# Designing a minibinder against the edge of a cupin domain

Near the end of the target chain sits an isoleucine that the starting binder meets in two ways: a strand hydrogen-bonds to its backbone, and a helix leans on its side chain. The target is a cupin type-2 domain-containing protein from Actinomycetes, and the binder has 68 residues.

Target sequence: MLSREIVMDQKLPEPLAVQRVEIRRITIAPGYAAGLHVHNGPVFGSIETGSAVYQVEGEAETVLRPGDVFYEPEGVRVARFDAREDGVTFLGYFLLADGVNAELVIPTT

Starting binder: STVVSPPNLEVRIDPDSVTLRAGPNFDARAQAPRIRAALERELGPEQADLIDRIMAFIGAYAPDDVRR

Here is the predicted structure of the unmutated complex.
Amino acid sequence: MLSREIVMDQKLPEPLAVQRVEIRRITIAPGYAAGLHVHNGPVFGSIETGSAVYQVEGEAETVLRPGDVFYEPEGVRVARFDAREDGVTFLGYFLLADGVNAELVIPTT
Amino acid sequence: STVVSPPNLEVRIDPDSVTLRAGPNFDARAQAPRIRAALERELGPEQADLIDRIMAFIGAYAPDDVRR
């Protein structure tokens, strides 16, 4: 039997000329809270194990668990992506324009 | 701007932000002590809170060797 489900259908705010998709497996230790960050391109991801608190600044937080997918928009202030007590491992899919490398920006103001 | 570049990581420090760019094989556990030392040298002790934030993001990618 074949089963299908749309788990995310995300429209980008503007067309993006994607040349590369870089996929990273990222593990965050239990209880680590990295804090506010901004990406230079859209990031999609899927939780493999553990759990994380996810929050865009100014919005309600949510808990991401195995099988959940998430989207971090380019240029948006992500207040939290913090591992809970069981840590978290996830795949992050970085959609990159021509000549662009993945970057993470920590605003200091 | 100030740049600290351990192997496979670039840290760029600007007045209003810090930018991190890790290569595909960056080993955060192995590099964390060197990165912290370099940041302390470049930023000084008054920036300890910023250094802690930078190290937290770096540690998030490979925390086991640097977790105490």

Every structure and outcome here comes from computer modelling, with nothing measured at the bench.

That isoleucine is Ile106. The binder's third strand pairs with it and with target Leu104, while the binder's second helix lies across both and reaches the target loop around Ala34. Each mutant is built on, and compared with, the best design so far, called the reference.

## The helix and the neighbouring strand

What happens when the binder takes L50I in the helix and A60R in the loop beyond it? Predicted affinity is about the same. Ile50 rests against target Thr108, as leucine did. Where Ala60 touched only Ile28 of the target, arginine also reaches Ile26, hydrogen-bonds to the Phe81 backbone and forms a salt bridge with Asp82. The added contacts bring no net gain, so the starting design remains the reference.

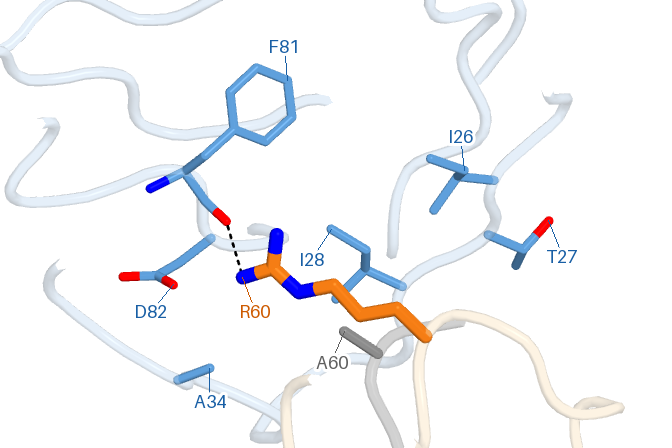
A60R near target Ile26, Ile28, Phe81 and Asp82, with the old side chain gray, the new one orange and target residues blue. Each close-up shows one of several predicted models, with close polar atoms joined by dashes; some don't hold up in repeat predictions, and the text doesn't count them.

How does the binder fare with T19E in the strand and R53M in the helix? Predicted affinity is far lower, and the model finds no reliable placement for the mutant. Thr19 lay against target Glu103 and Val105, and Arg53 hydrogen-bonded to the backbone of target Pro107. Glutamate might be repelled by Glu103, and methionine cannot make arginine's bond, but either replacement could be responsible.

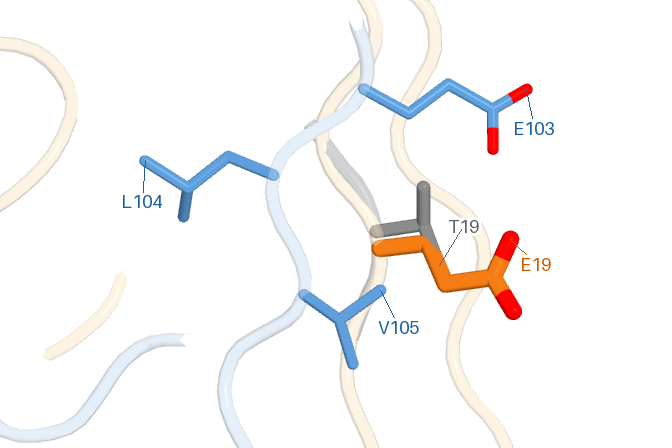
T19E with target Glu103, Leu104 and Val105.

What about S17R at the start of the strand, with Y61F in the loop after the helix? Predicted binding hardly moves. Arg17 keeps the backbone bond to target Thr108 and adds contact with Val105. Phe61 leaves tyrosine's partner, target Ile26, for Glu103 and Leu104, and its backbone bonds to Arg24. Binder Pro15 gains a bond to Thr108, while Phe57 and Ala60 lose touch with target Leu36 and Ile28, so gains and losses may cancel.

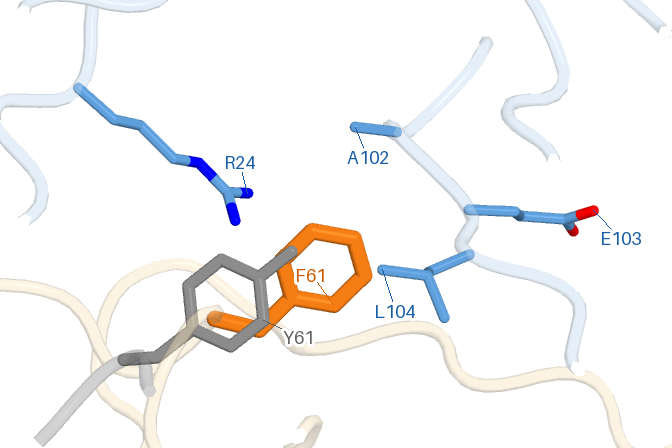
Y61F near target Arg24, Glu103 and Leu104, with the old binder overlaid on the new pose.

What follows from S5T in the first strand and F57H in the helix? Predicted affinity is higher, and this mutant becomes the reference. Position 5 has no lasting target contact in either form. Phe57 lay against target residues Ala34 to His37, Leu104 and Ile106. Histidine keeps most of those contacts and adds hydrogen bonds to the backbone of Ala34 and Leu36, although binder Ala60 slips off target Ile28. A ring with polar atoms plausibly suits a site where exposed backbone borders hydrophobic side chains. That makes F57H the likelier cause, though it is not tested alone.

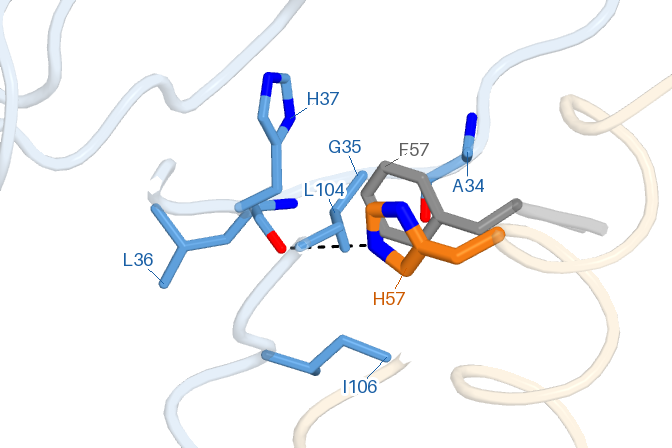
F57H among target Ala34, Gly35, Leu36, His37, Leu104 and Ile106.

## Along the paired strands

How do L20F in the strand and R53V in the helix affect binding? They are expected to hurt badly. Phe20 preserves the backbone pairing with target Leu104 and touches its side chain as well as that of Ile106. Val53, however, loses the bond to Pro107 and finds no stable partner, while binder Leu50 and Ala56 come away from target Thr108 and Ala34. The helix appears to loosen, whether from the bulkier ring, the missing arginine or both.

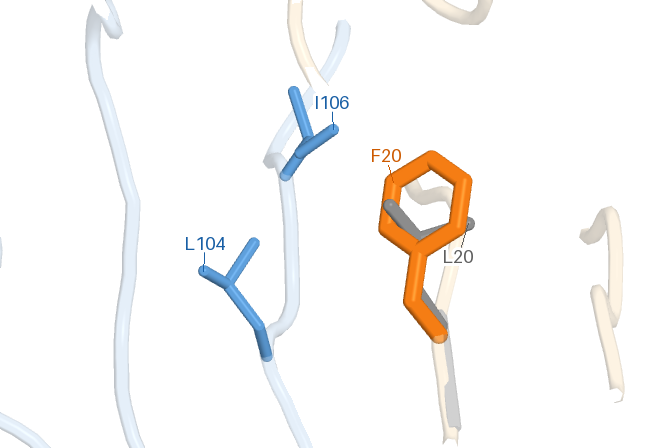
L20F beside target Leu104 and Ile106.

And P15A with D16E, in the loop leading into the strand? Predicted affinity is essentially unchanged. Position 15 only grazes the target's tail either way. Glu16 repeats aspartate's bonds to target Thr108 and its contact with Thr109. Those bonds use the binder's backbone, which probably explains why a longer side chain is tolerated.

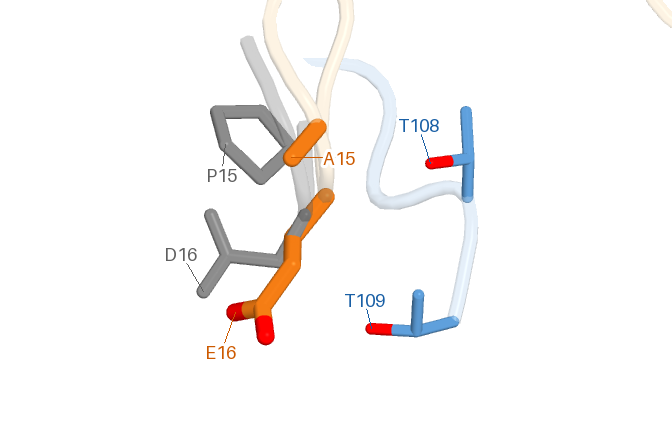
P15A and D16E next to target Thr108 and Thr109.

What does R21L, in the strand, do on its own? It lowers predicted affinity. In the reference, Arg21 lies against target Asn101 and Glu103 and forms a salt bridge with the latter. Leucine retains only a simple contact with Glu103. Binder Leu20 also loses Ile106, although Arg53 gains a bond to the target's Leu36 backbone. This polar, acidic patch seems to prefer a positive charge to a hydrocarbon.

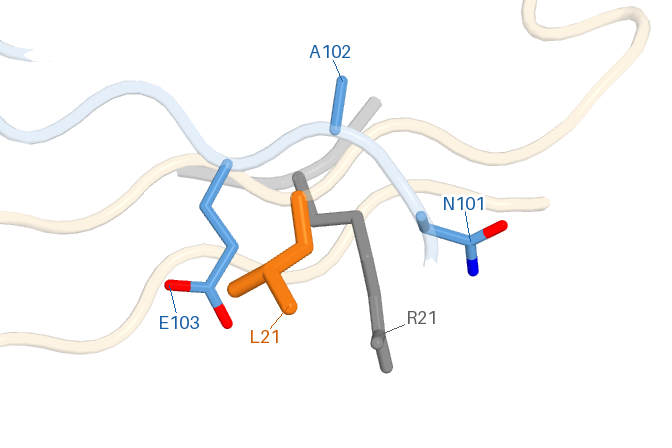
R21L opposite target Asn101, Ala102 and Glu103.

How does the strand respond to V18R? Predicted affinity falls steeply, and no dependable bound structure emerges. Val18 paired its backbone with target Ile106. Valine's branched side chain favors strand geometry, and a long, charged one may disturb that pairing or the binder's own fold, though there is no reliable structure to confirm this.

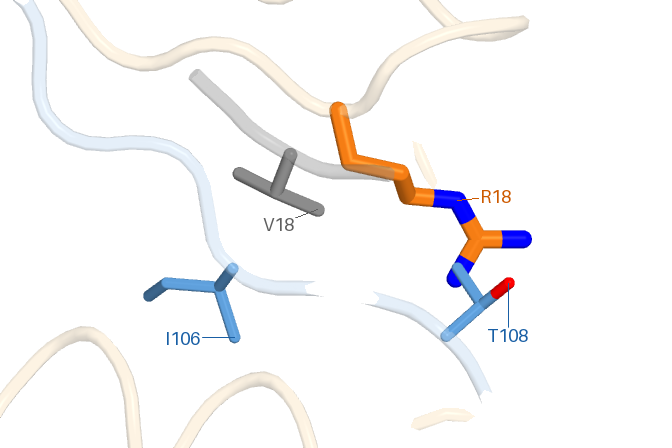
V18R with target Ile106 and Thr108.

What comes of P6A in the first strand together with S17Q? The pair is expected to help, and the mutant becomes the reference. Neither proline nor alanine at position 6 holds on to the target. Gln17 keeps the backbone bond to target Thr108 and reaches Val105, while binder Pro15 gains a bond to Thr108. Binder Asp16 and Thr19 give up contacts with Thr109 and Val105. Since Arg17 also reached Val105 without a net benefit, that contact is an incomplete explanation, and P6A may contribute through the binder's fold.

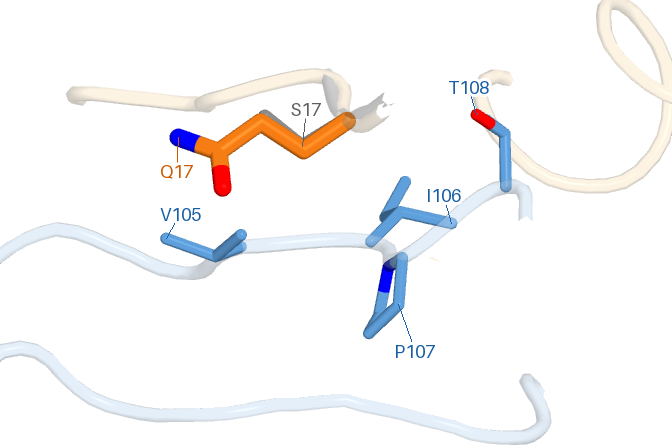
S17Q alongside target Val105, Ile106, Pro107 and Thr108.

What if two strand neighbours change at once, as L20I and R21Q? Predicted affinity is lower. Ile20 keeps the backbone pairing but loses leucine's side-chain contacts with target Leu104 and Ile106. Gln21 hydrogen-bonds to target Asn101 and Glu103, though it lacks arginine's charge. Binder Thr19 regains Val105, but in the helix Arg53 trades its Pro107 bond for contact with Ile106, and Ala56 loses target Tyr32 and Ala34. The new polar bonds apparently do not make up for these losses.

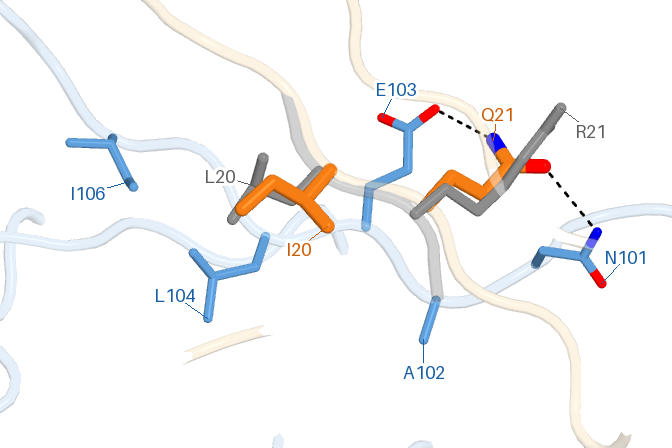
L20I and R21Q facing target Asn101 to Leu104 and Ile106.

## Around Ile106 and the strand's far end

How does the design take I54L in the helix with P63M in the following loop? Predicted binding is much weaker. Position 54 touches target Ile106 in both forms, and position 63 has no persistent contact. Elsewhere, binder Leu20 loses Ile106, Arg53 moves its bond from the target's Pro107 to Leu36, Ala56 loses its bond to Tyr32, and Thr19 gains Val105. The replaced residues' own contacts do not explain so large a drop, which may reflect altered packing within the binder.

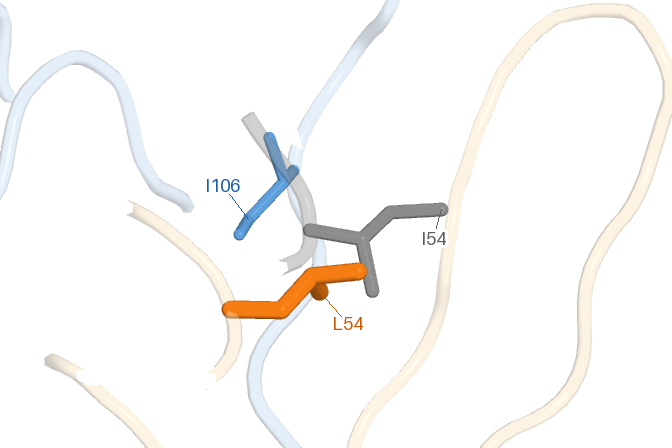
I54L against target Ile106.

What does a larger side chain in the helix, L50F, bring? Predicted affinity stays roughly level. Leucine touched only target Thr108, whereas phenylalanine also covers Ile106 and Pro107. Binder Arg12 gains a salt bridge with Glu103 and Arg53 bonds to the Thr108 backbone, but Pro15 and Gln17 lose their bonds to Thr108. The ring seems to exchange one set of interactions for another.

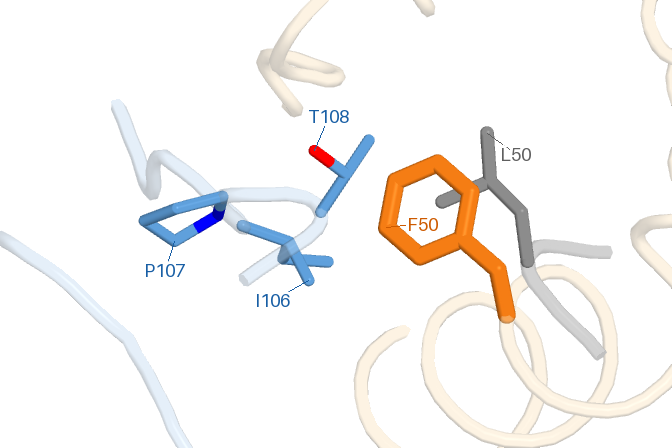
L50F over target Ile106, Pro107 and Thr108.

And A22V, at the far end of the strand? Predicted affinity is higher, making this mutant the reference. The backbone at position 22 bonds to target Arg24 before and after, and the only new contact is between binder Tyr61 and target Tyr32. Valine favors strands more than alanine does, so it may steady this end of the interface indirectly.

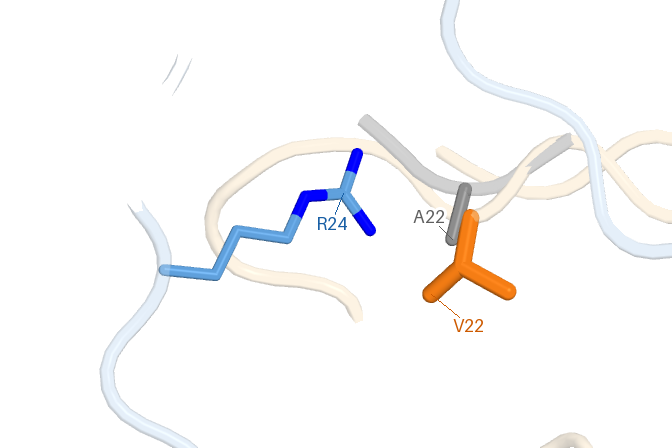
A22V near target Arg24.

What is the effect of the conservative strand replacement V18L? It is expected to hurt. The backbone pairing with target Ile106 survives, but binder Pro15 loses its bond to Thr108 and Tyr61 leaves Tyr32. Leucine and arginine are both longer than valine and lack its branch next to the backbone, which suggests that position 18 needs a compact, strand-favoring shape.

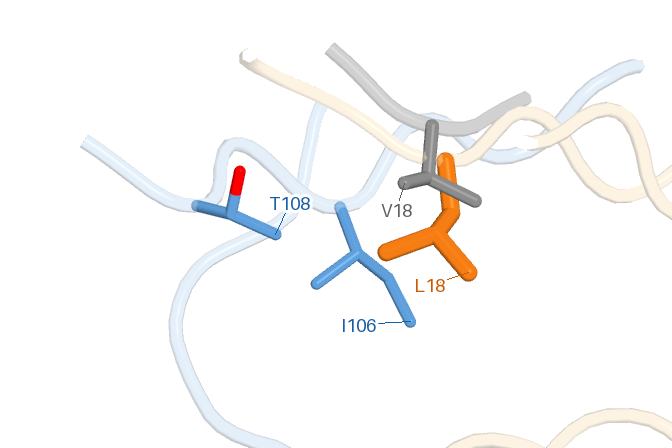
V18L beside target Ile106 and Thr108.

## The Ala34 loop and the edges of the site

What changes with H57Q in the helix? Very little, as far as predicted affinity goes, and histidine stays. In the reference, His57 bonds to the target backbone at Ala34, Gly35 and Leu36. Glutamine keeps the first two bonds and the contacts with Ala34, Leu104 and Ile106, but loses Leu36 and His37. Hydrogen bonding to this loop therefore seems to matter more than having a ring.

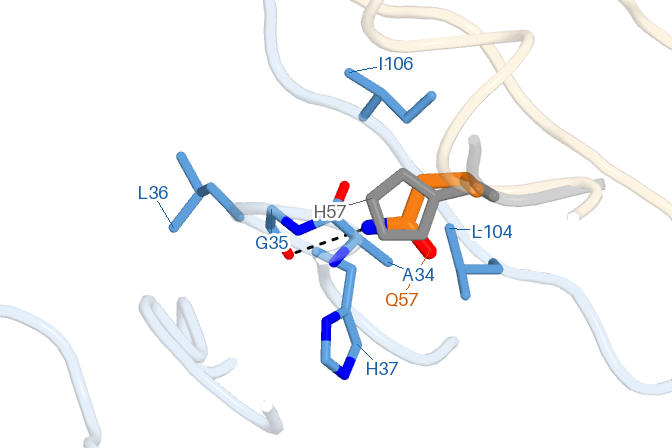
H57Q among target Ala34 to His37, Leu104 and Ile106.

How do R21F in the strand and I54M in the helix turn out? Predicted affinity is far lower. Phe21 still touches target Glu103 but cannot form the salt bridge, and Met54 only brushes Ile106, where isoleucine sat firmly. Binder Pro15 and Tyr61 also lose Thr108 and Tyr32. Each replacement weakens an interaction, and their shares cannot be separated.

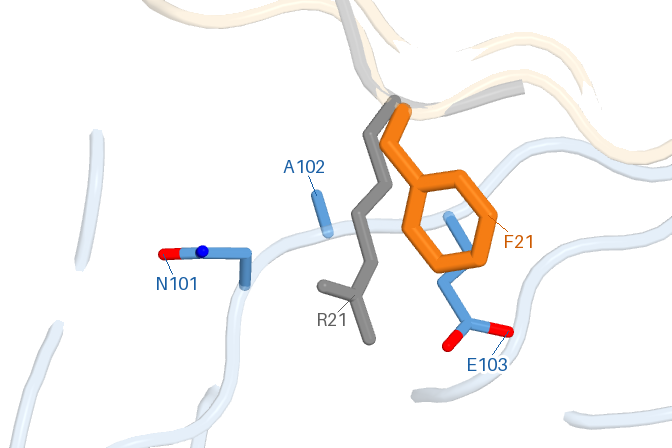
R21F opposite target Asn101, Ala102 and Glu103.

What about A60L, in the loop after the helix? Predicted binding weakens. Alanine lightly touched target Tyr32, while leucine lies against Ile26 and Ile28, and binder Tyr61 moves from Tyr32 to Arg24. The new hydrophobic contacts may come at the cost of displacing the loop. Arg60 reached the same isoleucines without a net loss, but it also made polar bonds and came with another replacement.

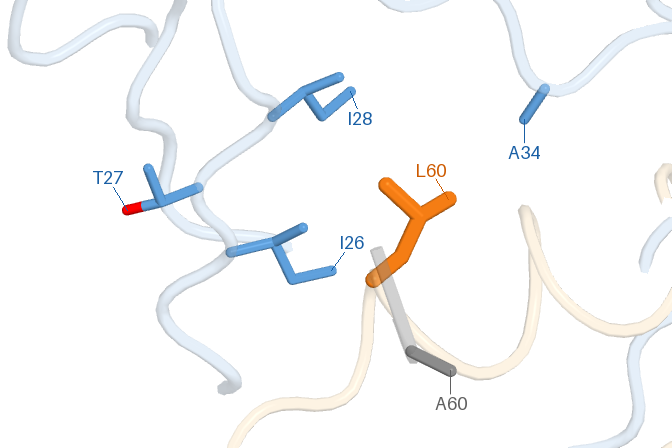
A60L near target Ile26, Ile28 and Ala34, with the old binder overlaid on the new pose.

What results from R53V in the helix with Y61E in the loop? The pair is expected to hurt. Val53 touches target Ile106 in place of arginine's bond to Pro107, and Glu61 loses Tyr32 without finding a lasting partner. The binder shifts on the target, and its Pro15 loses the bond to Thr108. Every mutant lacking Arg53 fares worse, though each carries a second replacement.

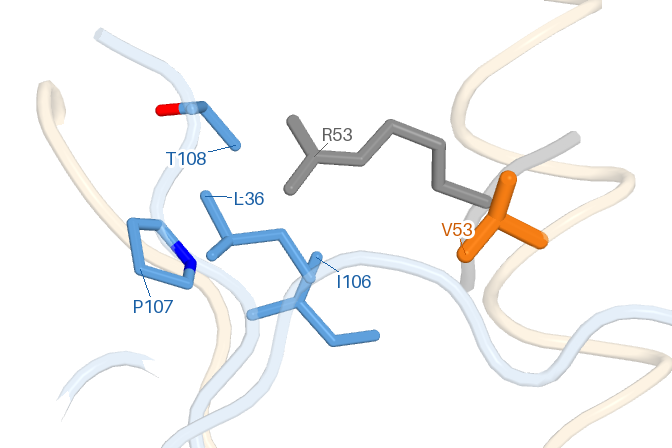
R53V near target Leu36, Ile106, Pro107 and Thr108.

## What this target wants from a binder

The best design is the A22V mutant, which also carries S5T, P6A, S17Q and F57H. Its predicted affinity is far higher than the starting binder's, and its interface is modelled with confidence.

Final binder: STVVTAPNLEVRIDPDQVTLRVGPNFDARAQAPRIRAALERELGPEQADLIDRIMAHIGAYAPDDVRR

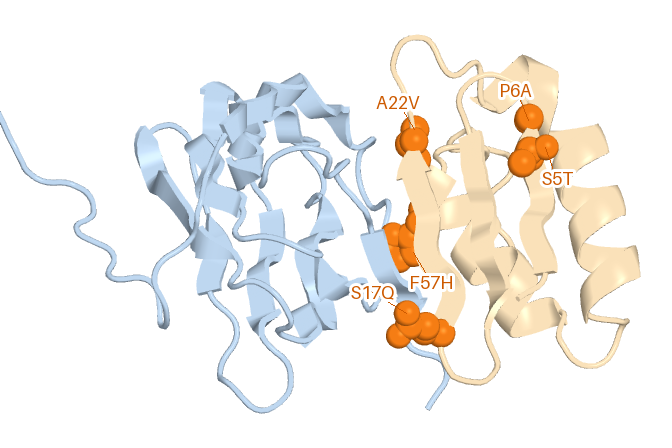
The final complex, with the target pale blue, the binder pale orange and side chains that differ from the start as orange spheres.

The predictions favor a binder strand whose backbone pairs with target Leu104 and Ile106, held at its ends by bonds to Thr108 and Arg24. Along it, they favor valine at 18 and 22, leucine at 20 against the target's hydrophobic side chains, and arginine at 21 facing Glu103. Glutamine at 17 is compatible with stronger predicted binding.

In the helix, they favor histidine or glutamine at 57 to bond with the backbone of the target's Ala34 loop. Less certainly, they favor arginine at 53 to reach Pro107 and isoleucine at 54 against Ile106. Binder positions 15, 16 and 50 tolerate the alternatives tried.

The predictions argue against longer side chains at 18, hydrophobic ones at 21 and leucine at 60, and possibly against acidic ones at 19 or 61. Extra contacts at the edges of the site are not enough on their own to raise predicted affinity, so keeping the strand pairing and the helix in place comes first.